# A nanobody against a fimbrial protein: a history of substitutions

A tryptophan, the largest of the amino acids, stands out among the asparagines, threonines and glutamines at this site on a fimbrial protein from Morganellaceae. The binder was a nanobody, altered in rounds, with each variant compared against the best design so far, the incumbent. All structures, and all verdicts on whether binding rose, fell or held, came from computation rather than measurement.

Target sequence: NIDIPITLSCAAGTNIKVNVTSDAIDNASTGKLSLTGPNKATGIAVQLLNNTSNPITLNTQWTQQDNVPEGDYIFGWKARYIKTSNTVTPGTANTTATVNIRYE

Starting nanobody: EVQLVESGGGLVQAGGSLRLSCAASGSISNILLMGWYRQAPGKQRVVVASIGSDGTLYYSNSVKGRFTISRDNAKNTVYLQMNSLKPEDTAVYYCWLYMEDDLEYWGQGTQVTVSS

This is the structural model for those sequences.
Amino acid sequence: NIDIPITLSCAAGTNIKVNVTSDAIDNASTGKLSLTGPNKATGIAVQLLNNTSNPITLNTQWTQQDNVPEGDYIFGWKARYIKTSNTVTPGTANTTATVNIRYE
Amino acid sequence: EVQLVESGGGLVQAGGSLRLSCAASGSISNILLMGWYRQAPGKQRVVVASIGSDGTLYYSNSVKGRFTISRDNAKNTVYLQMNSLKPEDTAVYYCWLYMEDDLEYWGQGTQVTVSS
């Protein structure tokens, strides 16, 4: 797993709503992003995981944390490569996602 | 080896309610997600709702406010309470679970039919 460094500076009592979006989705329900770009690897996706290693569902809003304390809030998200087919071909492993954050 | 047993489907009038249940058994290690998909005739199977081991909830936009997902971790069982049912909710509903080592399992499906 590779840590995804996202830190917010929050006022006490903040509710954090998140929606992770991407144009390169392999499986939204299990947080899998497809690879992009020329000469990309095949049979591999990037899976996004939250701080409890649950897959992050893409293209939907959820509450990351209610009523956070004042100060820095660390998401603790991770990414990993994961096979999507029995056959993997080598190549680059780039992908993108947008983290949309809403404070309430 | 994991087996999923679904129950609770059936025929109901529009505006009515149904509760689906799905119990998982077998060699269960760490179930990360449990949820429900549905497939209407001639359509793709699409996610309805899911719930994570940490309580994280997902609902598709078409069911928000009408359906409630819950899970009983002690029984490895997921529930879907379906209220205010509409004819467009008619589909085969599939129980689904996702385990830590990228394993997923599907139920056999239970028919839900909502008459107008």
């Amino acid at each position: 797993n590779i840590d995804i460094p996202i830190t917010l500076s929050c006022a006490a009592g903040t509710n954090i709503k998140v929606n992770v979006t991407s144009d390169a989705i392999d499986n939204a329900s299990t947080g899998k992003l497809s690879l992009t770009g020329p000469n990309k690897a095949t049979g591999i996706a990037v899976q996004l995981l939250n701080n409890t290693s649950n897959p992050i569902t893409l293209n939907t809003q959820w509450t990351q944390q209610d009523n956070v304390p004042e100060g820095d809030y660390i998401f603790g998200w991770k990414a990993r490569y994961i096979k999507t087919s029995n056959t993997v071909t080598p190549g680059t492993a780039n992908t993108t996602a947008t983290v949309n954050i809403r404070y309430e | 080896e994991v087996q999923l047993v679904e129950s609770g489907g059936g025929l109901v009038q529009a505006g009515g309610s149904l509760r689906l249940s799905c119990a998982a058994s077998g060699s269960i290690s760490n179930i990360l997600l449990m949820g429900w998909y549905r497939q209407a005739p001639g359509k793709q199977r699409v996610v309805v709702a899911s719930i994570g081991s940490d309580g994280t909830l997902y609902y598709s936009n078409s069911v928000k406010g009408r359906f409630t997902i819950s899970r009983d971790n002690a029984k490895n069982t997921v529930y879907l309470q379906m209220n205010s049912l509409k004819p467009e909710d008619t589909a085969v509903y599939y129980c689904w679970l996702y385990m830590e080592d990228d394993l997923e399992y599907w139920g056999q499906g239970t028919q839900v039919t909502v008459s107008s």

Residues are numbered sequentially along each chain, without an antibody numbering scheme, and all substitutions are in the binder. At the start, its CDR2 loop lay along target N50 to W62, while CDR3 reached target T30, K32, Q47, P55 and I82.

## Round 1: L57F

L57F left the score essentially unchanged, and the starting design remained the incumbent. This CDR2 leucine had only grazed target W62, and the phenylalanine found no lasting partner.

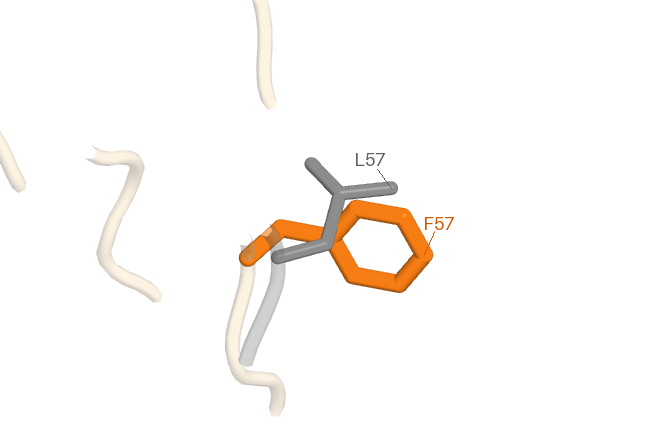
Binder L57F, with the old side chain gray and the new one orange; target residues, blue in the close-ups, are too distant to appear here. The close-ups each come from a single predicted structure, whose polar contacts are dashed; the description keeps to bonds found in a majority of the models.

## Round 2: L32S+S53H+T56V+Y98T

L32S+S53H+T56V+Y98T underperformed badly in silico. Binder L32 in CDR1 and Y98 in CDR3 had both rested on target P55, with Y98 also hydrogen-bonding to target Q47. Binder S53 had bonded to target N54, while T56 was peripheral. The variant could not be placed reliably. Shrinking both partners of the proline plausibly cost nonpolar contact, but no single substitution could be blamed.

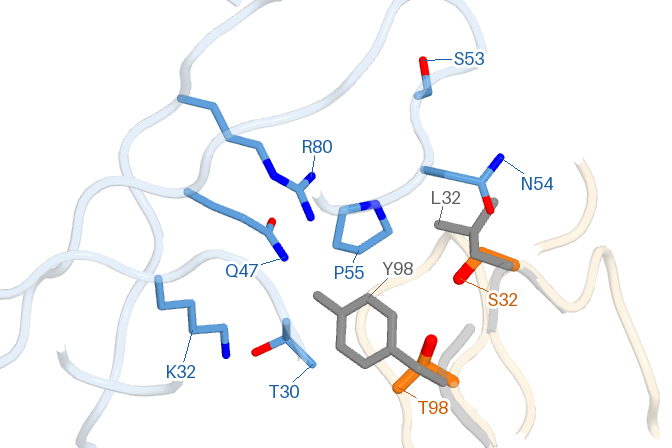
Y98T and L32S, overlaid on the earlier pose near target T30, Q47, N54 and P55.

## Round 3: L33F+S50R+S53G+D54N

L33F+S50R+S53G+D54N was predicted to bind far worse. Binder L33 had leaned on target P55, S50 had skimmed target T57, and S53 and D54 had hydrogen-bonded to the target loop carrying N50, T52 and N54. No dependable arrangement emerged, so added bulk and altered hydrogen bonding both remained possible causes.

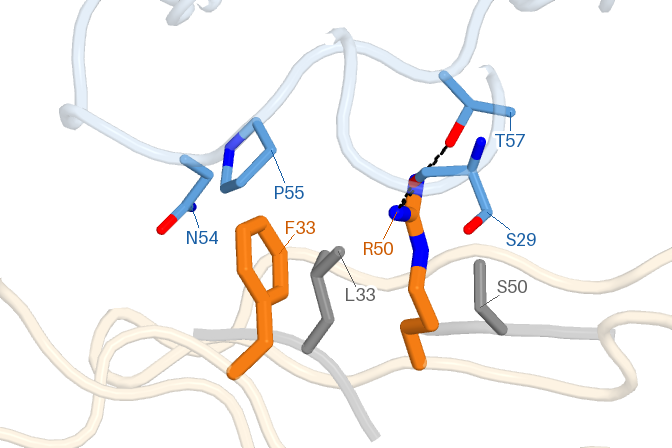
L33F and S50R beside target S29, N54, P55 and T57.

## Round 4: S53Q

S53Q alone was inferior by the score. The CDR2 serine had engaged target N54 through both backbone and side chain, whereas the glutamine variant had no trustworthy pose. Glutamine can also hydrogen-bond, so the position probably required serine's short reach.

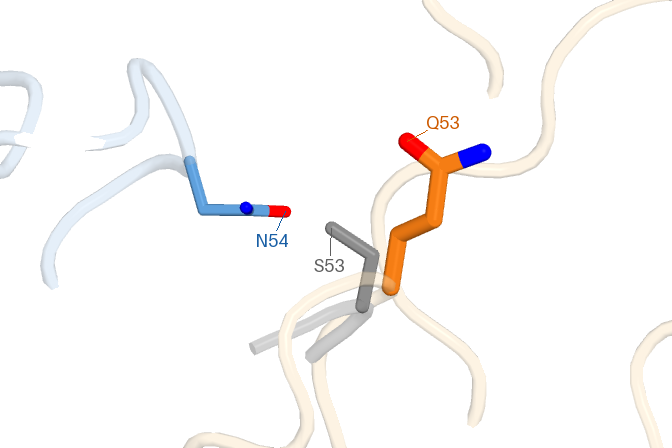
S53Q next to target N54.

## Round 5: Y58S

Y58S outperformed the starting design in silico and became the incumbent. The CDR2 tyrosine had lain against target T57 and T60, and the serine kept only T60. In the framework, binder Y37 gained packing against target S29, and binder V47 against target A28 and S29, although binder S53 lost its backbone bond to target N54. Removing the ring may have let the framework settle closer.

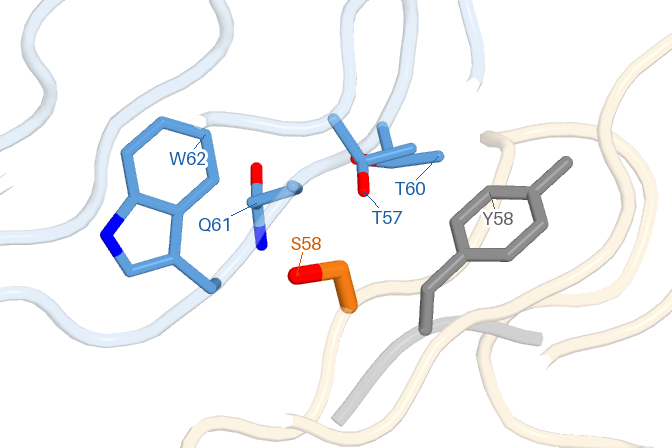
Y58S among target T57, T60, Q61 and W62.

## Round 6: L57F

On the new background, L57F was predicted to bind worse. Like the leucine, the phenylalanine merely brushed target Q61 and W62, adding a faint touch on T63. Binder S53 recovered its backbone bond, but binder V47 lost hold of target A28, S29 and T57, perhaps the costlier change.

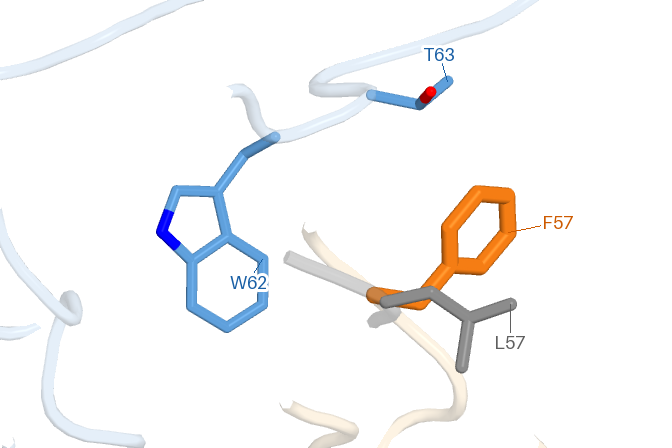
L57F near target W62 and T63.

## Round 7: S58L

S58L proved inferior by the score. Leucine touched target T57 and W62 as well as T60, yet binder V47 again lost its packing, and binder K64 came near the like-charged target K17. With both tyrosine and leucine behind serine, position 58 appeared to suit a small side chain.

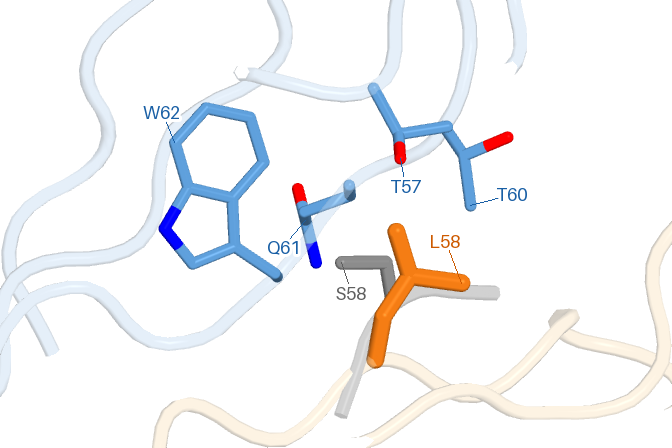
S58L beside target T57, T60, Q61 and W62.

## Round 8: E104N

Predicted binding fell sharply with E104N. This CDR3 glutamate had hydrogen-bonded to target N27 and S29. The shorter, neutral asparagine made no stable contact, and the nearby packing of binder Y37 and V47 disappeared. The carboxylate's reach and strength as an acceptor probably secured this edge of the interface.

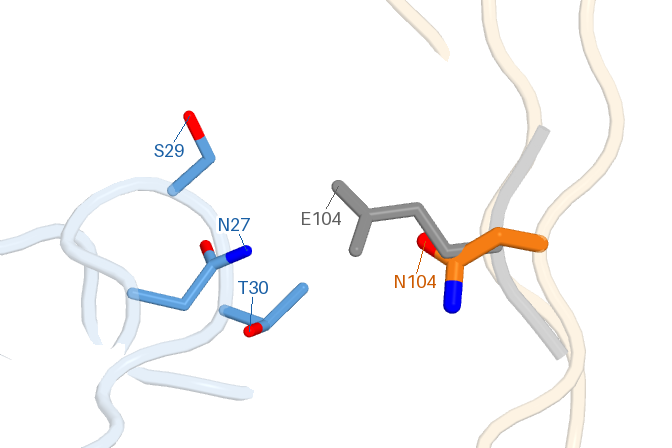
E104N facing target N27, S29 and T30.

## Round 9: L57W

L57W underperformed the incumbent in silico. Where leucine had made only glancing contact, tryptophan pressed against target K17 and T63, and its backbone bonded to that of T63. Binder Y37 and V47, however, lost their packing around target S29, suggesting that the local gain came at the framework's expense.

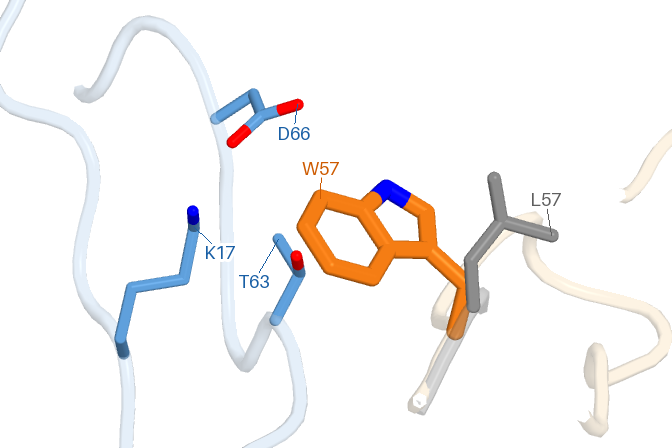
L57W with target K17, T63 and D66.

## Round 10: L32Y+S53H+D54W+Y98H

By the score, L32Y+S53H+D54W+Y98H was greatly inferior. It replaced two binder residues touching target P55 and two bonded to the adjoining loop, including D54, the partner of target N50, T52 and N54. The complex could not be modelled with confidence. Large rings may have crowded that loop, though their individual effects were not separated.

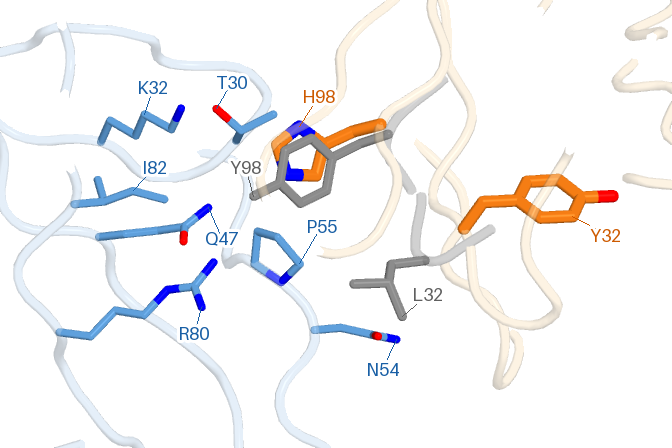
Y98H and L32Y, superimposed on the earlier pose near target T30, Q47, N54 and P55.

## Round 11: Y59H

Y59H was predicted to bind worse. The CDR2 tyrosine had shared a backbone-to-backbone hydrogen bond with target Q61. With histidine, a backbone bond to target T60 formed instead, and binder Y37 and V47 lost packing around target S29. The side chain may have influenced how the main chain lay.

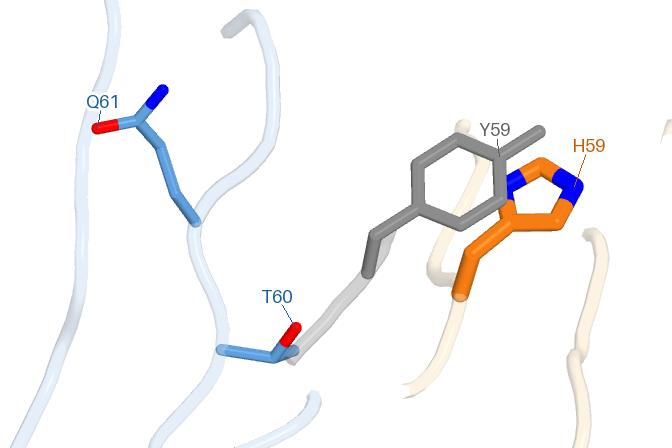
Y59H beside target T60 and Q61.

## Round 12: Y59R

Y59R also underperformed in silico. Arginine lost the bond to target Q61 and scarcely reached T60, with the same framework losses. Both replacements were consistent with tyrosine helping to position this stretch of the binder.

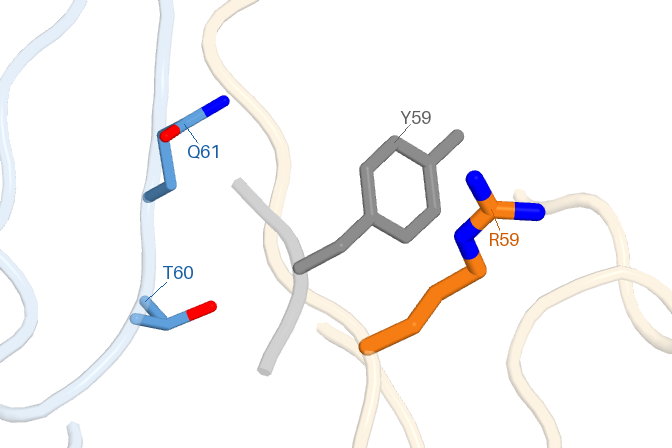
Y59R beside target T60 and Q61.

## Round 13: L32M+S53Y+Y59E+D102S

L32M+S53Y+Y59E+D102S was predicted to bind much worse, and its placement was uncertain. Binder D102 in CDR3 had formed a salt bridge with target K32 and rested against I82, and serine could not supply that charge. The binder's partners for target P55, N54 and Q61 changed too, so the salt bridge's share was unknown.

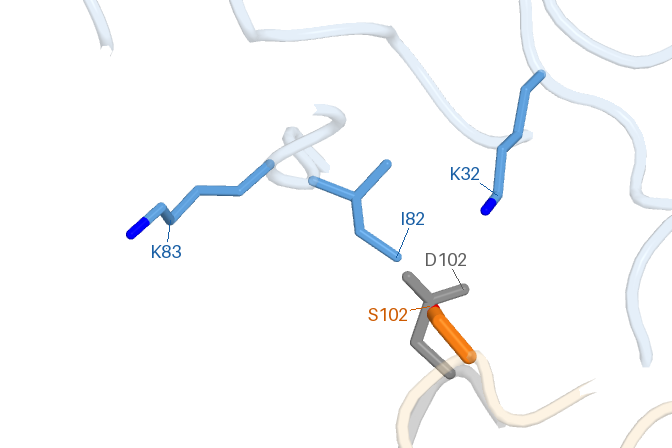
D102S near target K32, I82 and K83.

## Round 14: S50N+G52S+L57F+W96H

S50N+G52S+L57F+W96H was superior by the score and became the incumbent. In CDR2, position 50 traded its hydrogen bond with target T57 for packing against W62, and S52 met target N54, which glycine had hardly reached. Binder F57 now lay against target T63 and paired with its backbone. In CDR3, H96 kept the tryptophan's contact with target S29 but gave up T30.

Binder L33 also reached target W62, and binder L32 moved from target P55 to N54, while Y37 and V47 each lost a contact. Since L57F had not helped alone, it either depended on its companions or was carried by them.

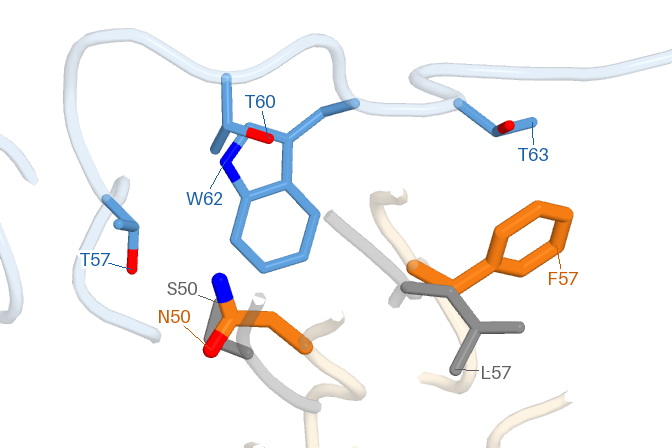
L57F and S50N among target T57, T60, W62 and T63.

## Round 15: T56R

T56R outperformed the incumbent in silico and replaced it. The CDR2 threonine had rested on target W62 alone. Arginine kept that contact, extended along target T63 and Q64, and hydrogen-bonded to target N51 and the Q64 backbone. Binder F57 and S58 gained bonds to target T63 and T60, respectively. A long side chain tipped with hydrogen-bond donors seemed well matched to an aromatic surface with polar neighbors.

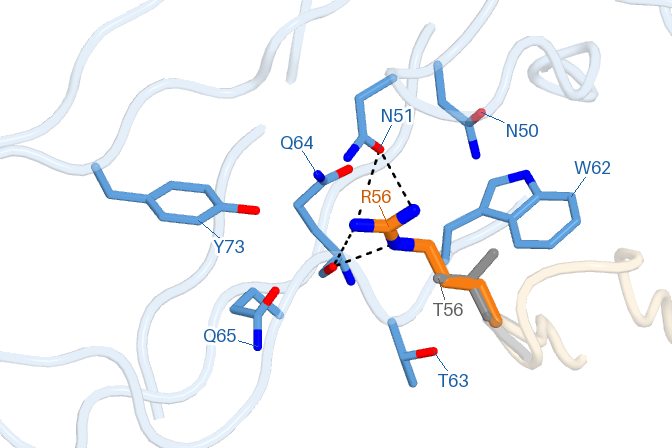
T56R with target N51, W62, T63 and Q64.

## Round 16: L33P

L33P was far inferior by the score. The CDR1 leucine had spanned target P55 and W62, and the variant yielded no reliable complex. Proline has less reach, lacks a backbone NH and restricts the chain, so it may have both removed packing and distorted the loop.

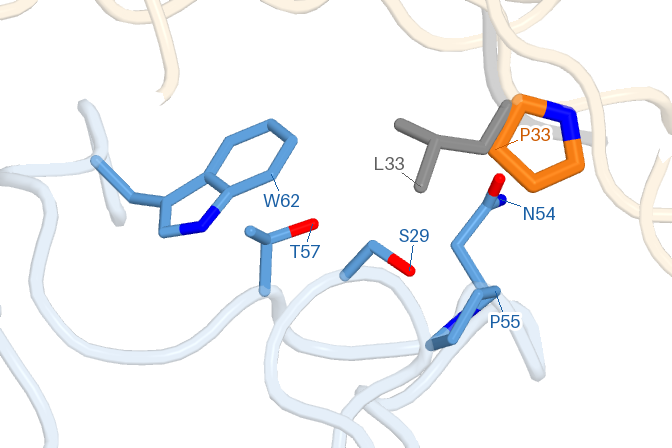
L33P, overlaid on the earlier pose near target N54, P55, T57 and W62.

## The final design

The best design was that of round 15, carrying S50N+G52S+T56R+L57F+Y58S+W96H. It was predicted to bind far better than the start, and its interface was modelled with confidence.

Final sequence: EVQLVESGGGLVQAGGSLRLSCAASGSISNILLMGWYRQAPGKQRVVVANISSDGRFSYSNSVKGRFTISRDNAKNTVYLQMNSLKPEDTAVYYCHLYMEDDLEYWGQGTQVTVSS

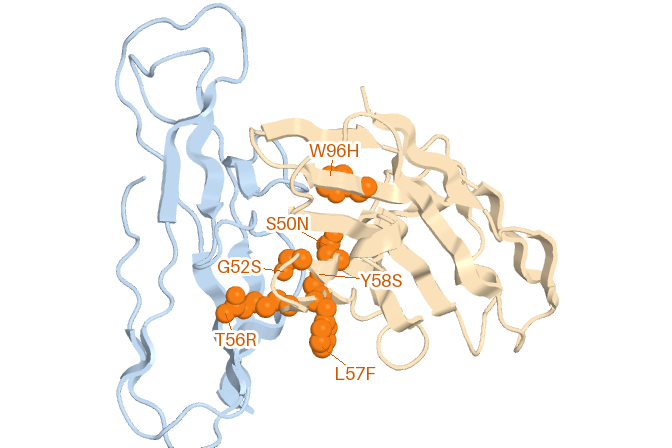
The final complex, with the target pale blue, the binder pale orange and the side chains that differ from the start as orange spheres.

## What this target wants

The predictions favored surrounding target W62 with binder L33, N50, S52, R56 and S58. Single substitutions supported a long hydrogen-bond donor at binder position 56, a small residue at 58 and a leucine at 33 to span target P55 and W62. Binder N50, S52, F57 and H96 were supported only as a group.

Elsewhere, the predictions favored short polar side chains at binder 53 and 54 for the loop around target N54, and a glutamate at 104 for target N27 and S29. Binder Y98 against target P55 and D102 opposite target K32 persisted in the final interface, although neither they nor D54 were tested alone.

The changes to avoid, by these predictions, were proline at binder 33, a longer side chain at 53, bulk at 58, asparagine at 104, histidine or arginine at 59, and a larger ring at 57 on its own. Extra local contacts did not ensure better predicted binding when packing was lost elsewhere.